Biochemist: The target is a winged helix-turn-helix transcriptional regulator from Eubacteriales: MKPDFRKQQHDFNAVWSQTNALYCRWAEHFGLNYITLMTLYGLDIYGSMTQKNLCDFYGFPKQTVNGVVHELAEQGYVSLRPGSKDKREKLVCLTETGAAYAKELLAPLYRAEQSVFSVLGEEKIIQMFETISAFNALMEKKLEAEE

The starting minibinder has 65 residues: EPERTADDLSPETLALWDRALRRLPEAARRFGFSPFYDFLFRVAVWGRRSGASERLARAVLRVLA

The two are predicted to dock like this:
Amino acid sequence: MKPDFRKQQHDFNAVWSQTNALYCRWAEHFGLNYITLMTLYGLDIYGSMTQKNLCDFYGFPKQTVNGVVHELAEQGYVSLRPGSKDKREKLVCLTETGAAYAKELLAPLYRAEQSVFSVLGEEKIIQMFETISAFNALMEKKLEAEE
Amino acid sequence: EPERTADDLSPETLALWDRALRRLPEAARRFGFSPFYDFLFRVAVWGRRSGASERLARAVLRVLA
């Protein structure tokens, strides 16, 4: 019996979509839209990110990121600086007030994530990556057989 | 079941997680958004904060290579 390749792809995409929907609900819990939440999340982790990097990293539209960053700047949570190599690439930096705000805001989400991953354990996560790698290798072999 | 903390990690393991976190925005700049990179990011944030093992950090880095 051959594996159902299309079902396997659909199942993976469906699970990821559910994860994204859960983070949207976390944003609603905080009184924020999803893009604002994830922007603050990334900035809290990295300290600063270019606007282009925010778009590429999360798959967000440029217009929407610009709007979110503008609002955060008006609130005093971020500042914009020219990029070091390309001055047209604006670097978005948490201010001291923004860093304190993001840390306090995100603490319950970080705690939830840490608890969930602790229940799952490292071995399951490693096995997931190994399974994905094996799937990719087997699919490559099938493609080569068709070529 | 017992949580590990960053205090339990060697400097070498912490450096691996820092490397994984740095590579994720680089991968996104080169290859664009991926739901897989989004999940890897969450794993890497957890790994760095909770002290997940060197074995997991190397698995993440291999996928990002």
């Amino acid at each position: 019996m051959k594996p159902d390749f299309r079902k396997q792809q659909h199942d993976f995409n469906a699970v990821w979509s559910q994860t994204n929907a859960l983070y949207c609900r976390w944003a609603e819990h905080f009184g924020l839209n999803y893009i604002t939440l994830m922007t603050l999340y990334g900035l809290d982790i990295y300290g600063s990110m270019t606007q282009k990097n925010l778009c590429d990293f999360y798959g967000f539209p440029k217009q929407t990121v610009n709007g979110v960053v503008h609002e955060l700047a008006e609130q005093g949570y971020v500042s914009l600086r020219p990029g070091s190599k390309d001055k047209r690439e604006k670097l978005v930096c948490l201010t001291e007030t923004g860093a304190a705000y993001a840390k306090e805001l995100l603490a319950p989400l970080y705690r939830a994530e840490q608890s969930v991953f602790s229940v799952l354990g490292e071995e399951k996560i490693i096995q997931m990556f190994e399974t994905i790698s094996a799937f990719n290798a087997l699919m490559e072999k099938k493609l080569e057989a068709e070529e | 079941e017992p949580e590990r903390t960053a205090d339990d990690l060697s400097p070498e393991t912490l450096a691996l997680w820092d490397r994984a976190l740095r590579r994720l925005p680089e991968a996104a700049r080169r290859f664009g958004f991926s739901p897989f990179y989004d999940f890897l990011f969450r794993v890497a944030v957890w790994g760095r904060r909770s002290g997940a093992s060197e074995r997991l950090a190397r698995a993440v880095l291999r996928v990002l290579a």

Where do they meet?

Structural biologist: The site is mostly helical. Binder helix 1 lies against target Y46 and F57, helix 2 spans a surface including target Y41, F117 and F129, and helix 3 covers target I126 and F129. Every structure and binding outcome here is computed, not measured.

Biochemist: I need a candidate at least as good as the incumbent, our best design so far. Does P25I/F41N clear that bar?

Structural biologist: No, it is predicted to fall far short of the start. No reliable pose emerges. Binder P25 had touched target Y46 and F57, while F41 nestled among those rings, Y41 and I45. Polar asparagine probably suits that hydrophobic patch poorly, though either edit could be responsible.

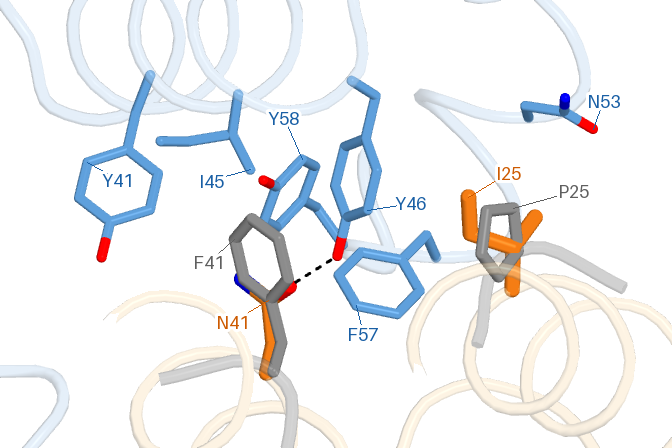
F41N and P25I near target Y41, I45, Y46 and F57, with old side chains gray, new ones orange and target residues blue. Dashes in these pictures mark polar contacts in a single prediction; the text counts only contacts that most of the models share.

Biochemist: Does E3R/R29A impair binding?

Structural biologist: No, predicted binding improves, and both edits carry forward. Binder loop position 3 loses its contact with target S118, and position 29 in helix 1 only grazes target D56 either way. Binder A59 gains packing on target F129, but the contacts offer no clear explanation.

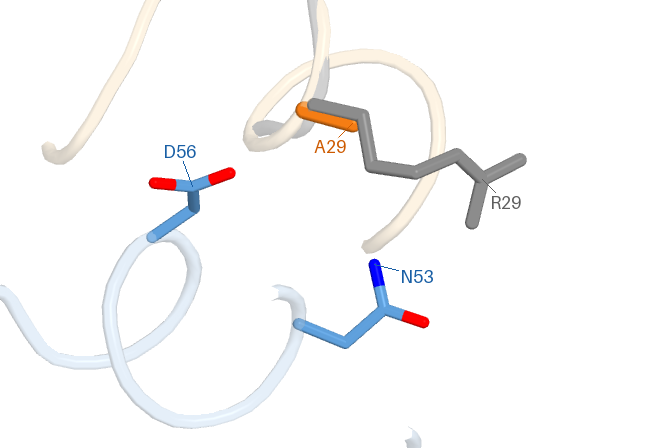
R29A beside target N53 and D56.

Biochemist: Is P25I/P35V a favourable change?

Structural biologist: No, it is predicted to be strongly unfavourable, with no dependable pose. Binder P25 had met target Y46 and F57, and P35 in helix 2 had met target W16. Proline restricts the backbone, so either may help shape the binder.

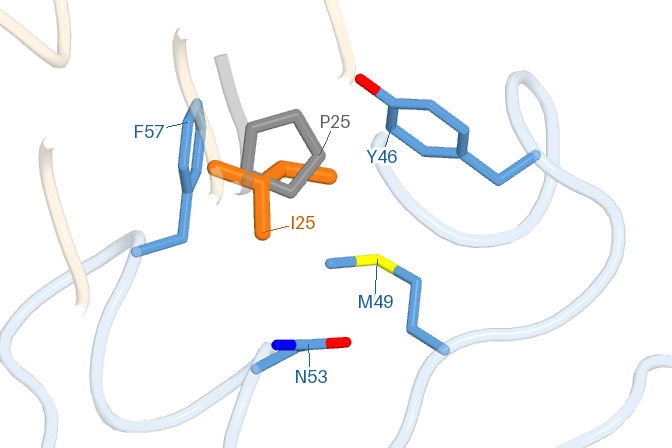
P25I near target Y46, M49, N53 and F57.

Biochemist: Does V45M/R62K measure up to the incumbent?

Structural biologist: No, it falls short in the prediction. Position 62 in helix 3 still touches target S133. In helix 2, methionine adds target Y41 and Y46 to valine's contact with I45, but binder A28 and F33 lose contacts with target D56. The longer side chain may displace its neighbours.

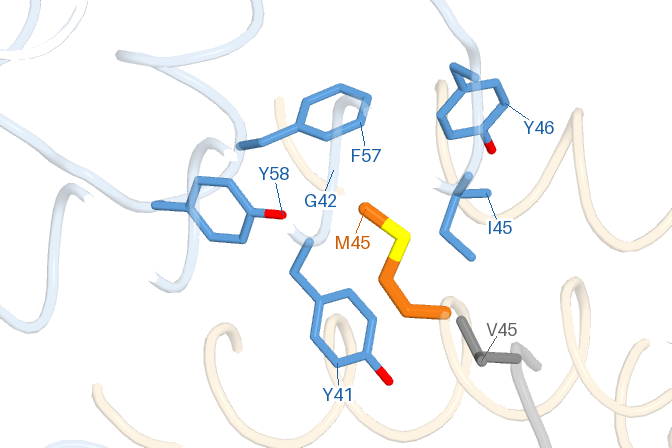
V45M near target Y41, I45 and Y46.

Biochemist: Does P25F/A29H impair binding?

Structural biologist: Yes, predicted binding is impaired. Phenylalanine keeps proline's partners and adds target M49 and N53, while histidine stays peripheral. However, backbone hydrogen bonds from binder L21 to target Y46 and binder F33 to target D56 disappear, suggesting that helix 1 shifts.

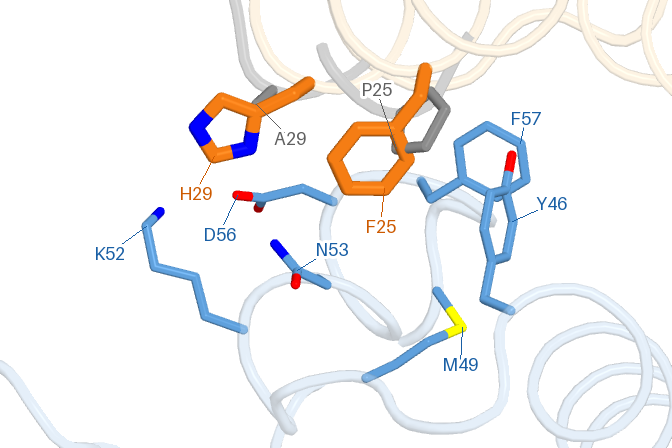
P25F and A29H near target Y46, M49, N53, D56 and F57.

Biochemist: Is A28L/A29I favourable?

Structural biologist: No, it is modelled as unfavourable. Leucine keeps alanine's contact with target F57 but loses D56, and isoleucine only skims the surface. Binder L24 also leaves target F57, so this stretch of helix 1 may have little room for bulk.

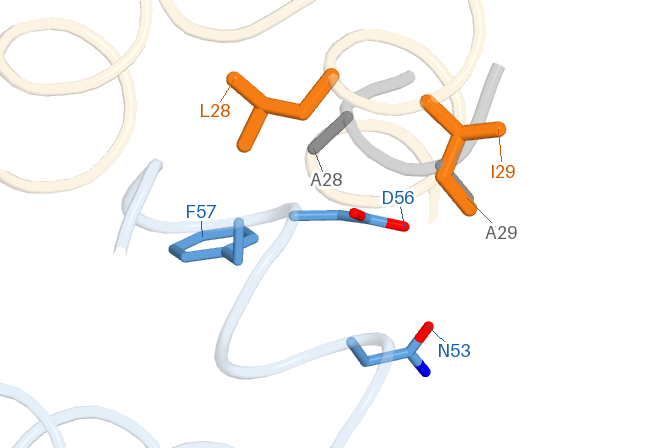
A28L and A29I beside target N53, D56 and F57.

Biochemist: Does F33P/V45S clear the bar?

Structural biologist: Yes, it is predicted to surpass it, and becomes the incumbent. The loop proline keeps target Y58 and G59, giving up W16 and the backbone bond to D56. Serine touches target Y41 as well as I45, and binder D38 and R42 gain hydrogen bonds to target N20. Helix 2 may settle differently, though neither edit can take sole credit.

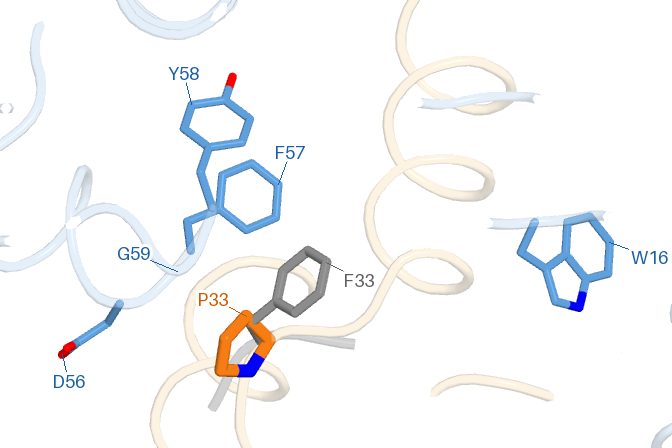
F33P near target W16, D56, Y58 and G59.

Biochemist: Does R49V/S53Y weaken binding?

Structural biologist: Yes, severely in the prediction, leaving no trustworthy pose. Binder R49 in helix 2 had a salt bridge to target E113 and a hydrogen bond to Y41, while binder loop residue S53 hydrogen-bonded to target E122. Valine cannot replace arginine's bonds, and tyrosine may fit the loop poorly.

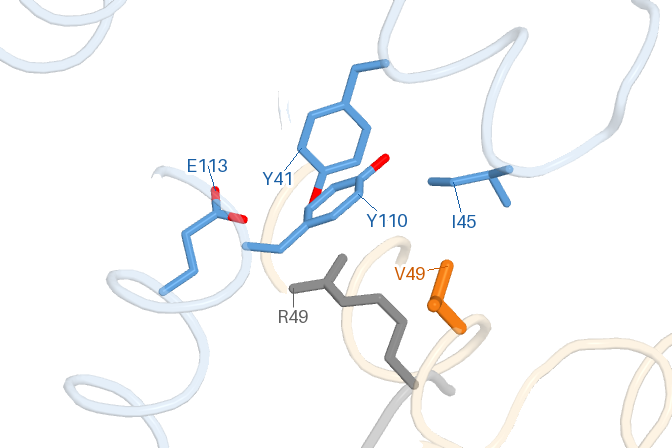
R49V near target Y41, Y110 and E113.

Biochemist: Would S53A/V60N be favourable?

Structural biologist: No, the computed result is far worse, and the binder's placement is uncertain. Alanine removes the hydroxyl that bonded to target E122. Asparagine puts an amide where V60 in helix 3 rested on target F129. Either could be costly.

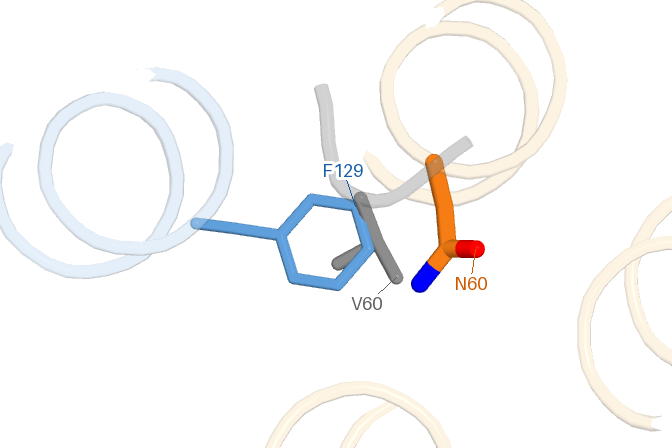
V60N beside target F129.

Biochemist: Is S45V/W46F at least as good as the incumbent?

Structural biologist: No, it is predicted to fall far below, without a convincing pose. Binder S45 had touched target Y41 and I45, while W46 lay against target F117 and hydrogen-bonded to Q114. Earlier designs accommodated valine at 45, so I suspect phenylalanine, which lacks tryptophan's ring NH.

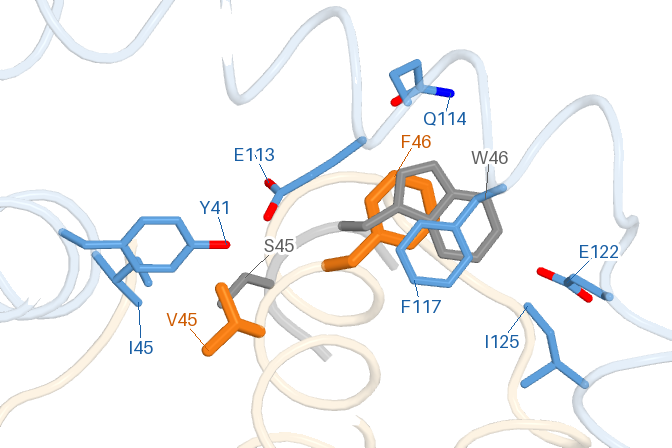
W46F and S45V near target Y41, I45, Q114 and F117.

Biochemist: Does F39I/S53R impair binding?

Structural biologist: Yes, predicted binding drops sharply, and no pose is secure. Binder F39 in helix 2 had contacted target W16, M128 and F129, which isoleucine may be unable to span. Arginine could attract target E122, yet may not reproduce serine's short-range hydrogen bonding.

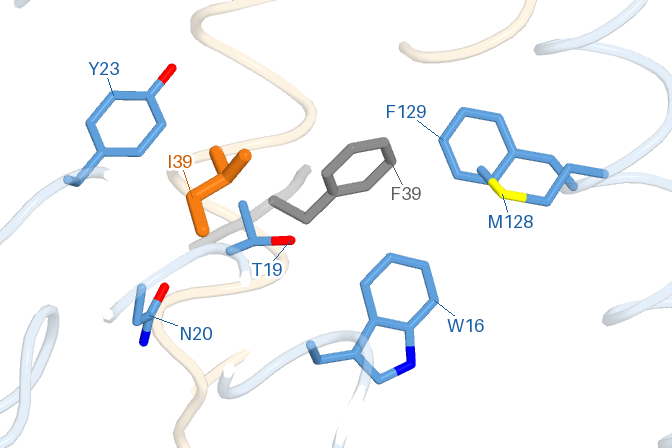
F39I, laid onto the earlier design's pose, near target W16, M128 and F129.

Biochemist: Is L21A/S50M a change for the better?

Structural biologist: No, it is computed to be much worse. Trimming L21 in helix 1 loses target I45 and the backbone bond to Y46, and binder F41 also loses target I45. Methionine in helix 2 packs against target Q114, which serine only brushed, but binder W46 loses its hydrogen bond there.

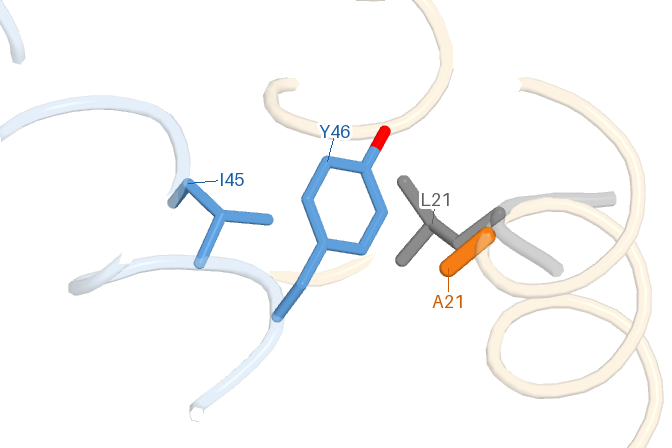
L21A beside target I45 and Y46.

Biochemist: Does F39M/S53N meet the bar?

Structural biologist: No, it is predicted to miss by a wide margin. Asparagine preserves the hydrogen bonds to target E122, whereas methionine keeps target W16 but loses M128 and F129. That points towards the missing aromatic ring, although hydrogen bonds to target N20 and Y41 also vanish.

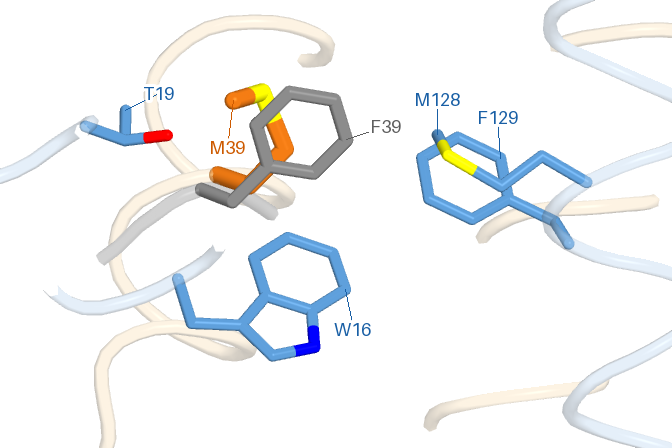
F39M near target W16, M128 and F129.

Biochemist: Does L24V/L40V harm binding?

Structural biologist: No, modelled binding improves, making this candidate the incumbent. Like the leucines before them, V24 in helix 1 meets target F57 and V40 in helix 2 meets target F129. Binder P35 loses target W16. Smaller side chains may fit more comfortably, but the contacts don't explain the gain.

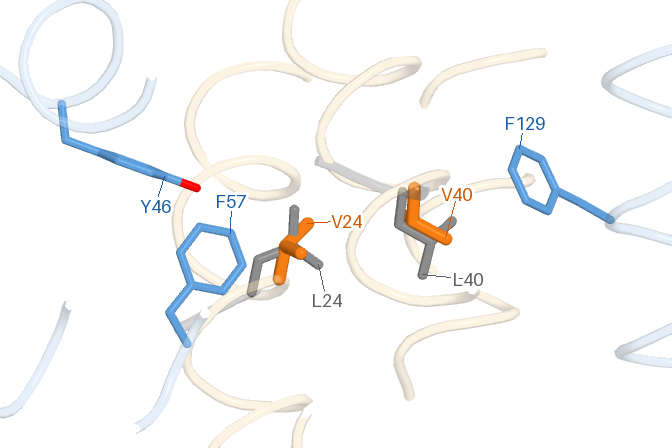
L24V and L40V near target Y46, F57 and F129.

Biochemist: Is L56K/V63L favourable?

Structural biologist: No, it is predicted to be highly unfavourable, with no reliable placement. In helix 3, L56 had nestled against target I125, I126 and F129, and V63 against target F129 and I132. A charge in that hydrophobic patch is the likelier problem.

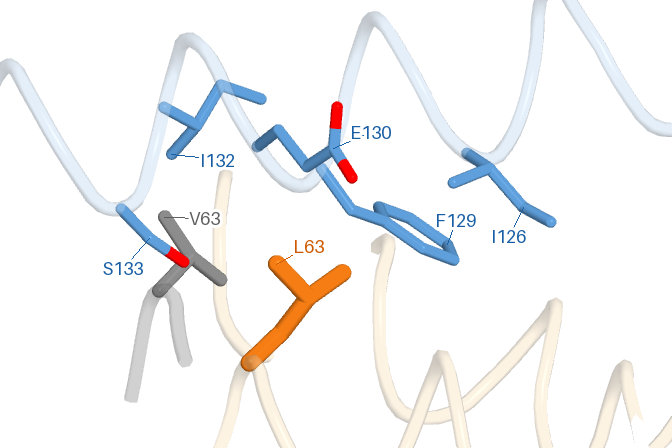
V63L near target F129, I132 and S133.

Biochemist: Does R42H/V63I clear the bar?

Structural biologist: Yes, it roughly matches the incumbent in predicted binding, so the incumbent stays. In helix 2, histidine keeps target Y23, adds M38 and Y41, and trades a hydrogen bond to N20 for one to E113. Isoleucine adds target S133, while binder F39 loses target F129. Gains and losses may cancel.

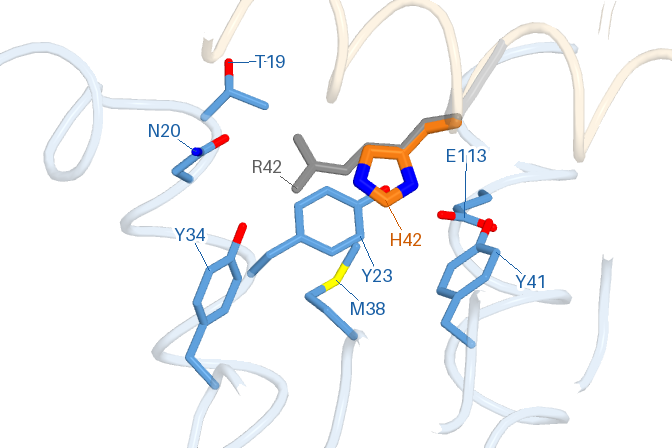
R42H near target N20, Y23, M38, Y41 and E113.

Biochemist: Does R3E/F36S impair binding?

Structural biologist: Yes, predicted binding is weaker. Glutamate contacts target Q114, which arginine only grazed. In helix 2, serine touches target W16 instead of phenylalanine's partners, F129 and I132, and binder F39 also leaves target F129. Lost aromatic packing is a plausible cause, though the edits aren't separated.

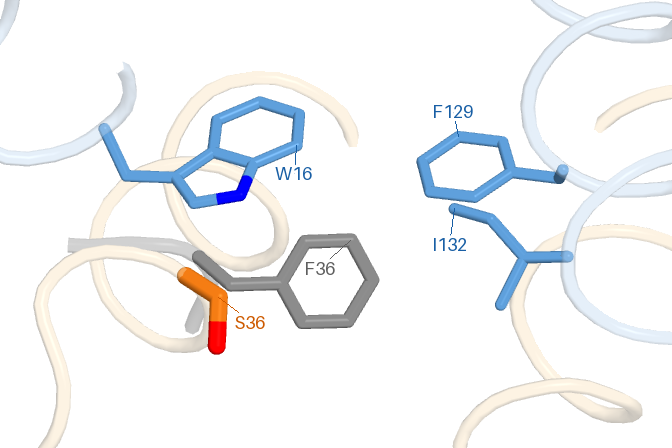
F36S near target W16, F129 and I132.

Biochemist: Which design comes out best overall?

Structural biologist: The one carrying E3R/L24V/R29A/F33P/L40V/V45S, with a confidently modelled interface and far better predicted binding than the start: EPRRTADDLSPETLALWDRALRRVPEAAARFGPSPFYDFVFRVASWGRRSGASERLARAVLRVLA

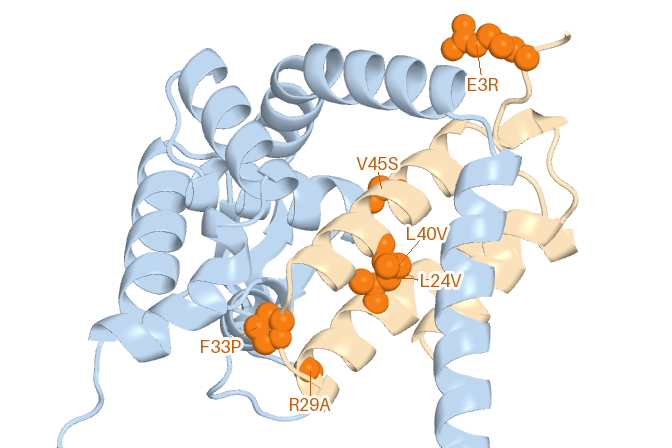
The final complex, with the target pale blue, the binder pale orange and side chains that differ from the start as orange spheres.

Biochemist: What does this target want from a binder?

Structural biologist: The predictions favour covering two hydrophobic patches. Binder L21, V24, P25 and aromatic F41 cover the one around target I45, Y46 and F57. Binder aromatics F36 and F39, with aliphatic V40, L56, V60 and V63, surround target F129.

They also favour specific polar partners: binder D38 and R42 for target N20, W46 for target Q114, cationic R49 for target E113, and small S53 for target E122. Binder positions 42 and 63 allow some variation.

Because the edits come in pairs, individual roles are inferred. Still, the predictions favour proline at binder position 33 and compact residues at 25, 28 and 45. They argue against adding bulk there, removing the interface's aromatic rings, or putting polar or charged groups in place of binder F41, L56 or V60.